Engineer: What is the target, and where does the binder sit?

Analyst: It is a ClbS/DfsB family four-helix bundle protein from Anaerolineae, possibly just one domain of it. The site spans its N-terminal tail, a loop late in the chain and the neighbouring helices. All structures and binding outcomes here are computed, not measured.

Engineer: The target sequence is: MNDEPIPQNKAELLTRIAESRTALEQALSRLSEAQLTAKAASGWTIKDHLAHLAAWEAGIAALLQRQPRWAAMGLDEATIAQHEMDDWNEIIYQQNRNRSLVEVQQYFEESHQQLLAALDRLAEEELFKSYAYFAGGKTEEDDTRPIIGWIIGNTYEHYDEHQGWIEAALGGNVRREA

The starting design, a 65-residue minibinder, is: SRYTPEERALRAFAWGKLSPESFAEYVRTLSPEQRERVKELLEEYAKRYGMDPESYERMYKLFFG

A model of the two together, with the target as the first chain:
């Protein structure tokens, strides 16, 4: 999708999120419980992908509400400080791998509703505030990149990326990536 | 991948998946043509999302200075 327009306002962002989310949900709706829980060569099931997407989306939804992002993902400050993103993803995987399919599907739906509610409450101009504005209110000490990038990266771009890996797993091989 | 490697790297940076420092290290490996393309993409990103001028200038210097 090299030339797909970058959203410039909340309405465009929500449209792109809905399009990607619907495509993913339609792809999942065609799969049996056996397919959703079968371990691929990567070591992940499709259920694991859903829990992963849900965790990251819940984290950004919390951040947009100025709540602790990492706690919403089941991570604590020490874990974040002592590890890298691949390690964080492994922890999220381990925390969720033994949940039932129904529990993970509920988590996947609930995290999305939390994200949509957070976006609904977000003022239009806040969409372009920095990560630091949401994380602690200090831009000189924290990441100053616009928050909309994290929203994109944790929603429609993340859905599209994992849908690609899910579809590849159904055809043979899958690699896990954050 | 639909994107060139440098486009993927800028997108990862823009979406918080790649730190400014790691992106700067990557940019140092690019050809002059690729670096000019990244400059254009960074400017578009900053304009589209309203990055404050001081942050943009710091990042520009980090990546291309």
């Amino acid at each position: 999708m090299n030339d797909e327009p970058i959203p410039q306002n909340k309405a465009e962002l929500l449209t792109r999120i809905a399009e990607s989310r619907t495509a993913l949900e339609q792809a999942l709706s065609r799969l049996s419980e056996a397919q959703l829980t079968a371990k691929a060569a990567s070591g992940w099931t499709i259920k694991d992908h859903l829990a992963h997407l849900a965790a990251w989306e819940a984290g950004i939804a919390a951040l947009l509400q100025r709540q602790p992002r990492w706690a919403a993902m089941g991570l604590d400050e020490a874990t974040i400080a002592q590890h890298e993103m691949d390690d964080w993803n492994e922890i999220i995987y381990q925390q969720n791998r033994n949940r039932s399919l129904v529990e993970v599907q509920q988590y996947f739906e609930e995290s999305h509703q939390q994200l949509l509610a957070a976006l609904d409450r977000l003022a239009e101009e806040e969409l372009f505030k920095s990560y630091a504005y949401f994380a602690g209110g200090k831009t000189e000490e924290d990441d100053t990149r616009p928050i909309i990038g994290w929203i994109i990266g944790n929603t429609y771009e993340h859905y599209d990326e994992h849908q690609g890996w899910i579809e590849a797993a159904l055809g043979g091989n899958v690699r896990r990536e954050a | 991948s639909r994107y060139t490697p440098e486009e993927r790297a800028l997108r990862a940076f823009a979406w918080g998946k790649l730190s400014p420092e790691s992106f700067a290290e990557y940019v140092r490996t690019l050809s002059p043509e690729q670096r000019e393309r990244v400059k254009e993409l960074l400017e578009e990103y900053a304009k589209r999302y309203g990055m404050d001028p001081e942050s943009y200038e710091r990042m520009y210097k980090l990546f291309f200075g």

What happens with Y45Q, in the binder's third helix?

Analyst: Predicted binding is much weaker. Y45 rests against the target's P146, and with glutamine the model finds no reliable placement for the binder. Aromatic rings stack well on proline, and a flexible amide is probably a poor replacement.

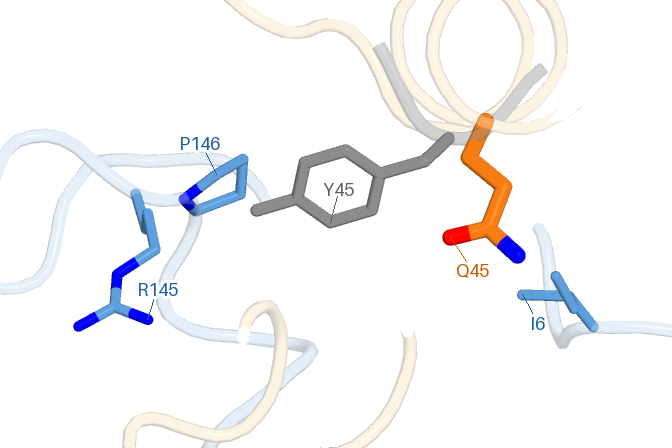
Y45Q overlaid on the earlier pose near I6, R145 and P146, with the old side chain gray, the new one orange and target residues blue. Dashes in these pictures mark polar contacts in a single prediction; the discussion ignores those that don't recur across predictions.

Engineer: And F13Y, in the first helix?

Analyst: The predicted effect is neutral. Either ring lies against the target's R145 while the backbone hydrogen bonds to it, so the hydroxyl seems to add little. The binder's S55 loses its hydrogen bond to target T144, and its M59 leaves R145, at no clear cost. The starting design remains the current lead.

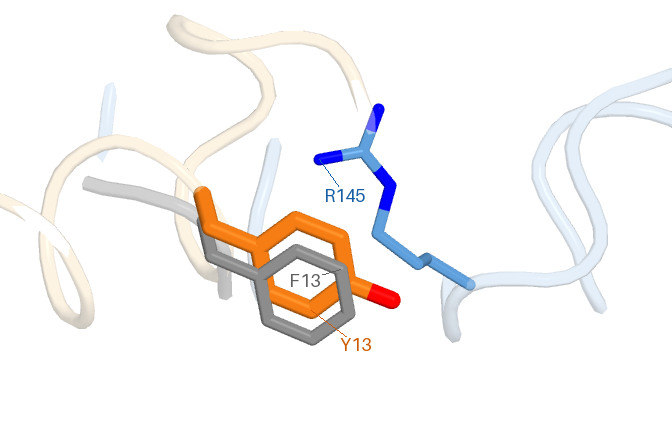
F13Y beside the target's R145.

Engineer: What about F13V?

Analyst: That makes a far poorer predicted binder, with no dependable docking. Valine is short and branches next to the backbone, so it may fit badly beside the target's R145 or disturb the helix that presents the backbone hydrogen bond.

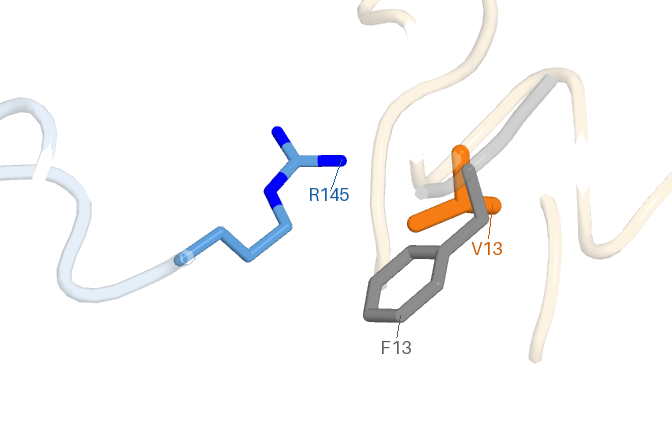
F13V overlaid on the earlier pose, with the target's R145.

Engineer: How does K17L fare, in the loop after that helix?

Analyst: It is predicted to diminish binding. K17 lies against the target's G153, hydrogen bonds to its backbone and forms a salt bridge with E161. Leucine can make neither polar interaction and meets target M85 instead, while the binder's Y3 leaves target N2. A hydrophobic side chain may be ill suited to this partly charged spot.

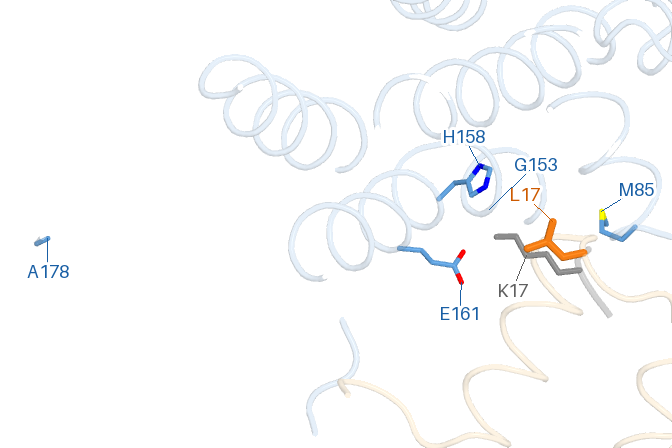
K17L with target residues M85, G153, H158, E161 and A178.

Engineer: What does L42F do, in the third helix?

Analyst: The predicted effect is positive, and this design becomes the current lead. The contacts don't explain it: neither residue touches the target consistently, and the binder's Y45 even loses its contact with target P146. The larger ring might improve the binder's internal packing, but that is conjecture.

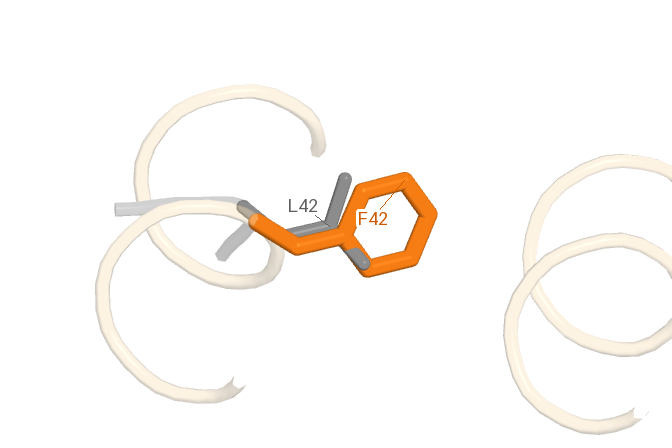
L42F, with no target residue close enough to be drawn.

Engineer: With F42 in place, what about G16W, in the first loop?

Analyst: Predicted binding is far weaker, and the complex has no trustworthy arrangement. G16 only grazes the target's R145 and W150. Tryptophan probably needs more room than there is, and the loop may also rely on backbone angles that glycine adopts most easily.

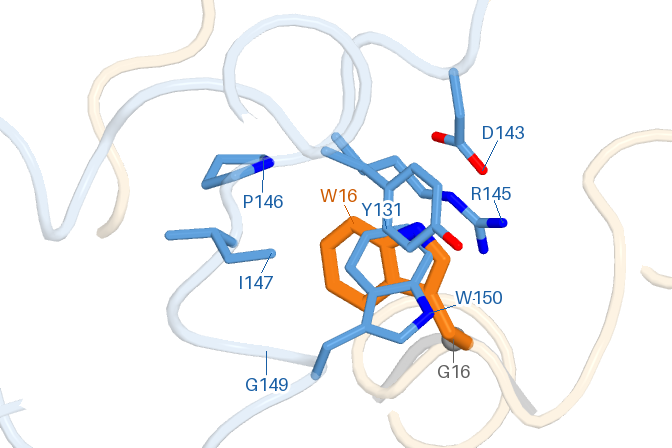
G16W overlaid on the earlier pose, among target residues including R145, G149 and W150.

Engineer: And M59S, in the fourth helix?

Analyst: It is a poorer predicted binder than the current lead. M59 reaches the target's R145, whereas serine makes no lasting contact. The binder's K17 regains a hydrogen bond to the backbone of target G153, but that doesn't compensate. Methionine's length may help with both covering the arginine and packing the binder's own helices.

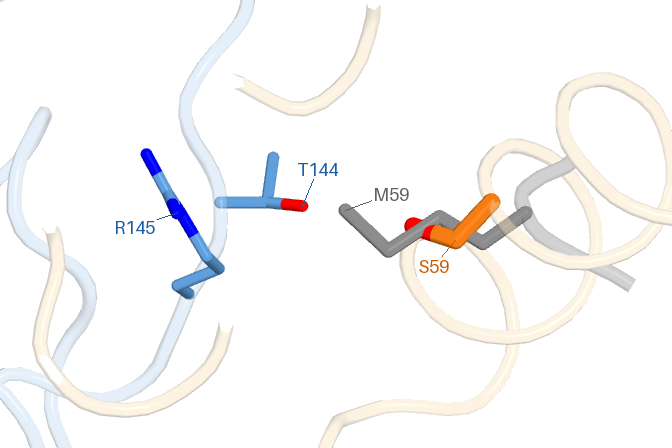
M59S near the target's T144 and R145.

Engineer: Does F13Y behave differently alongside F42?

Analyst: No, predicted binding is again about the same. Tyrosine keeps the packing and backbone hydrogen bond with the target's R145. The binder's Y3 picks up target D3, while its M59 slips off R145, so losing that contact alone may not account for the M59S result. The lead keeps F13.

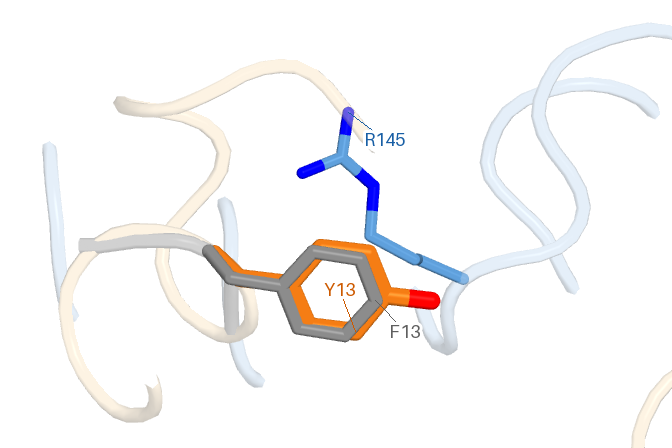
F13Y in the F42 design, beside the target's R145.

Engineer: What comes of S55L, in the fourth helix?

Analyst: The predicted effect is strongly negative, leaving no credible bound position. S55 hydrogen bonds to the target's T144, which a leucine side chain cannot do. Since that bond disappears harmlessly in the first F13Y design, crowding by the larger side chain is the likelier explanation.

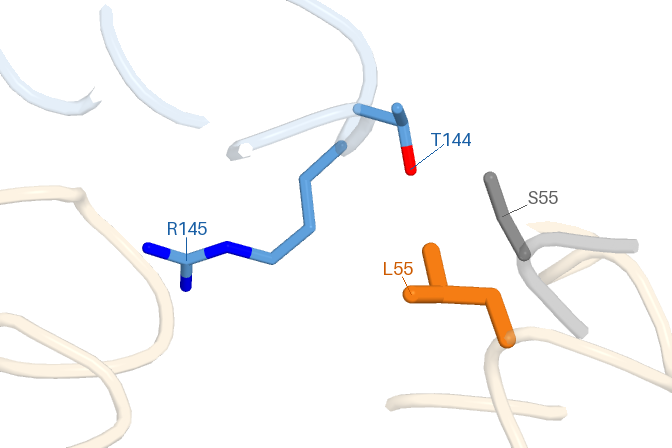
S55L overlaid on the earlier pose, near the target's T144 and R145.

Engineer: What about R48Q, in the third helix?

Analyst: It is predicted to boost binding greatly, making it the current lead. Arginine lies against I6 and Q8 in the target's tail. Glutamine keeps the I6 contact and adds a hydrogen bond to that residue's backbone. The binder's Y49 trades target F128 for G149, and its M51 now meets target R145 and P146. A shorter, neutral amide seems to suit the tail's exposed backbone and may let this end of the helix settle closer.

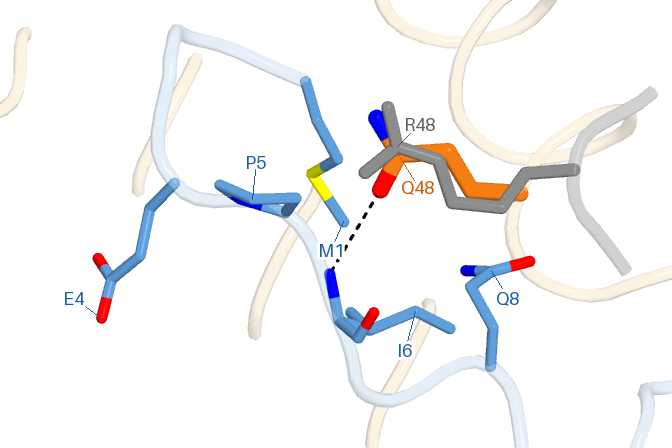
R48Q with M1, E4, P5, I6 and Q8 of the target's tail.

Engineer: And changing that position again, with Q48Y?

Analyst: Predicted binding becomes much weaker. Tyrosine touches the target's Q8 but loses both the packing and the hydrogen bond at I6. The binder's Y49 swings back from target G149 to F128, and its M51 leaves R145 and P146. This reversal supports the idea that a compact amide seats the region better than a large side chain. Q48 stays.

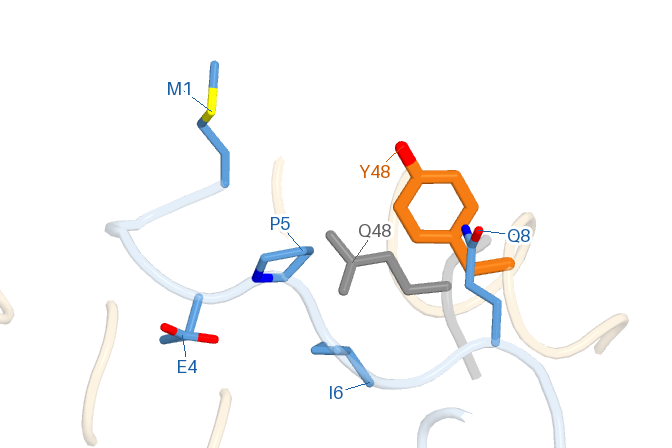
Q48Y with the target's M1, E4, P5, I6 and Q8.

Engineer: How about Y49A, next door?

Analyst: It is a better predicted binder and takes over as the current lead. Y49 contacts the target's I6, P146, I148 and G149, while alanine keeps only P146. However, the binder's W15 gains target M1 and I6, and its E44 gains target N2. Removing the ring plausibly makes room for the tail to lie against the binder, so a residue with many contacts can still be worth shrinking.

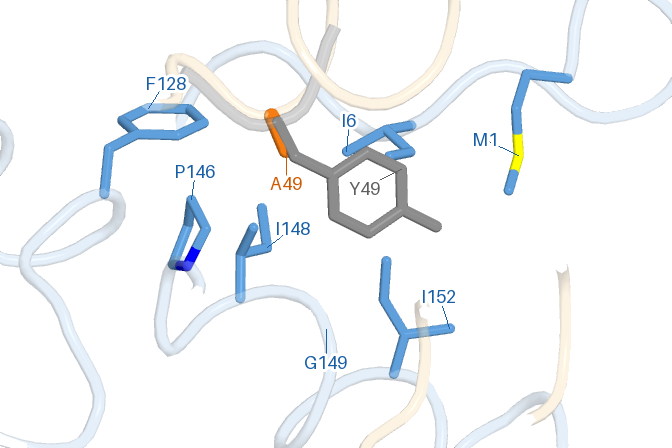
Y49A among target residues including M1, I6, F128, P146, I148 and G149.

Engineer: On that design, what does Y45D do?

Analyst: It is predicted to diminish binding sharply. Y45 now rests on the target's M1, whereas aspartate merely brushes I6. The binder's W15 loses target M1 and I6, and its E44 also loses M1. A short, charged side chain probably cannot support this hydrophobic cluster. Together with Y45Q, this suggests that the position needs a broad nonpolar surface, whichever target residue it meets.

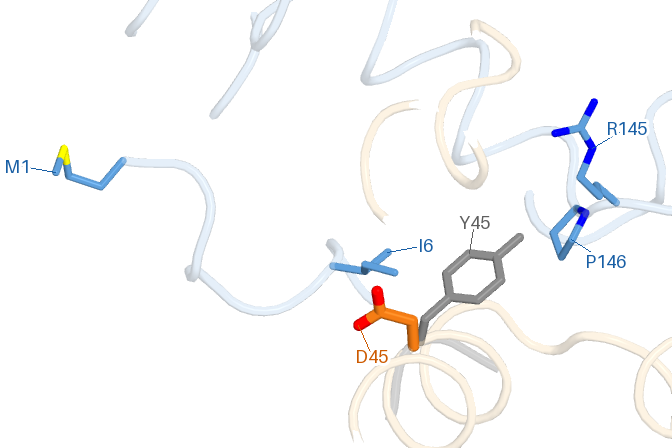
Y45D near the target's M1, I6, R145 and P146.

Engineer: Back in the first helix, what about F13M?

Analyst: Predicted binding is essentially unchanged, so the lead stands. Methionine keeps the backbone hydrogen bond to the target's R145 but not the packing, and the binder's Y3 gains a hydrogen bond to target D3. A ring appears dispensable, which points to valine's shape as its problem.

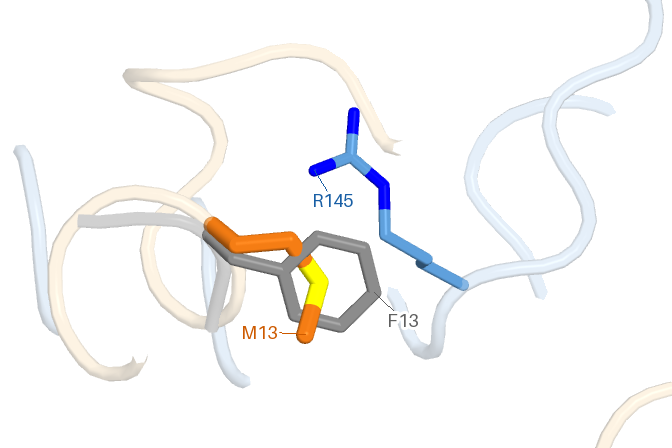
F13M beside the target's R145.

Engineer: And F13W?

Analyst: The predicted effect is neutral, and F13 stays. Tryptophan preserves both the packing and the backbone hydrogen bond at the target's R145, while the binder's E44 loses target M1. There seems to be space for a larger ring, but no reward for it.

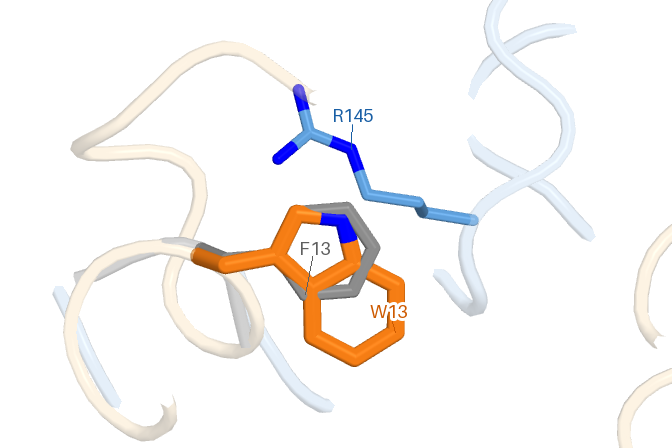
F13W beside the target's R145.

Engineer: What happens with L18F, in the first loop?

Analyst: It is a comparable predicted binder and is not carried forward. Both residues hydrogen bond to the target's R145 through their backbone, which probably explains why the side chain matters little. The binder's L10 gains target M1, and its K17 comes away from target G153.

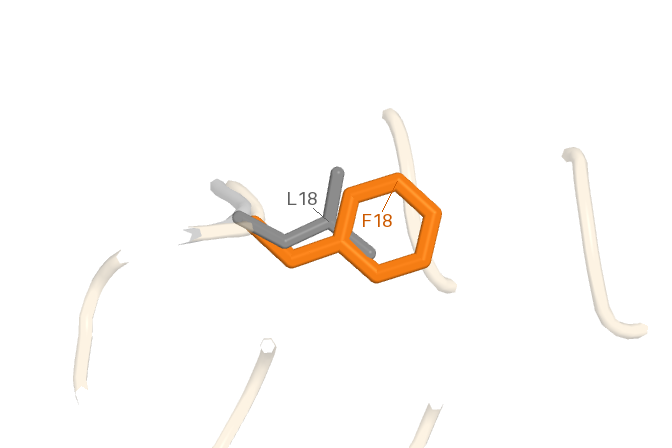
L18F, with no target residue close enough to be drawn.

Engineer: And K17N?

Analyst: Predicted binding holds about level, so the lead keeps K17. Asparagine gives up the packing on target G153 and the salt bridge to E161, and only skims M85. The binder's E44 also loses target M1. The salt bridge therefore looks dispensable in this design. Leucine's earlier penalty may reflect its hydrophobicity or shape, although it sits in a different background.

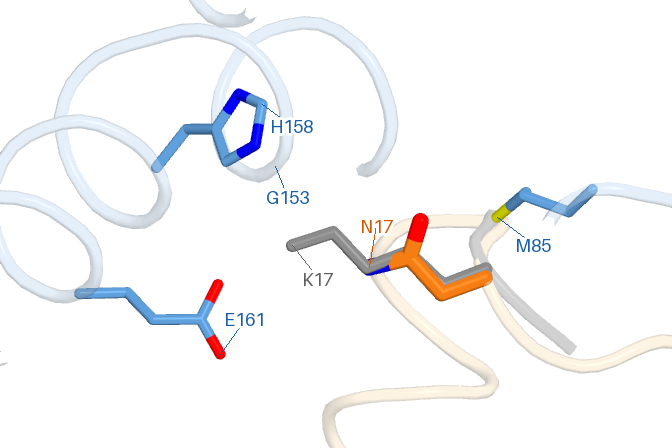
K17N with the target's M85, G153, H158 and E161.

Engineer: Which design is best overall?

Analyst: The one combining L42F, R48Q and Y49A. Its predicted binding is far stronger than the starting design's, and its interface is modelled with confidence.

Its sequence is: SRYTPEERALRAFAWGKLSPESFAEYVRTLSPEQRERVKELFEEYAKQAGMDPESYERMYKLFFG

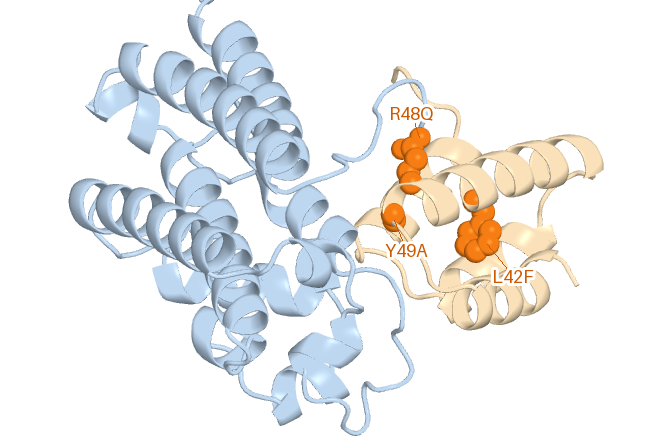
The whole final complex, with the target pale blue, the binder pale orange and the side chains that differ from the start as orange spheres.

Engineer: So what does this target want from a binder?

Analyst: The predictions favor a binder that wraps around the target's R145 while holding its N-terminal tail. The binder's F13 and L18 hydrogen bond to R145 through their backbones, and its F13, P20 and M59 lie against it. Position 13 accepts an aromatic residue or methionine, position 18 takes leucine or phenylalanine, and position 59 prefers methionine to serine.

At the tail, they favor tyrosine at binder position 45 against target M1, glutamine at 48 bonding to the backbone of target I6, and a small alanine at 49. The binder's E44 adds hydrogen bonds to target N2. Away from the interface, phenylalanine is preferred to leucine at 42.

The binder's W15 links the tail to the target helix bearing G149, I152 and G153, and its R11 pairs with target E4 and E157, though neither binder residue is varied here. Position 17 tolerates polar lysine or asparagine.

The predictions argue against bulk at binder positions 16 and 55, valine at 13, leucine at 17, glutamine or aspartate at 45, and arginine or tyrosine at 48.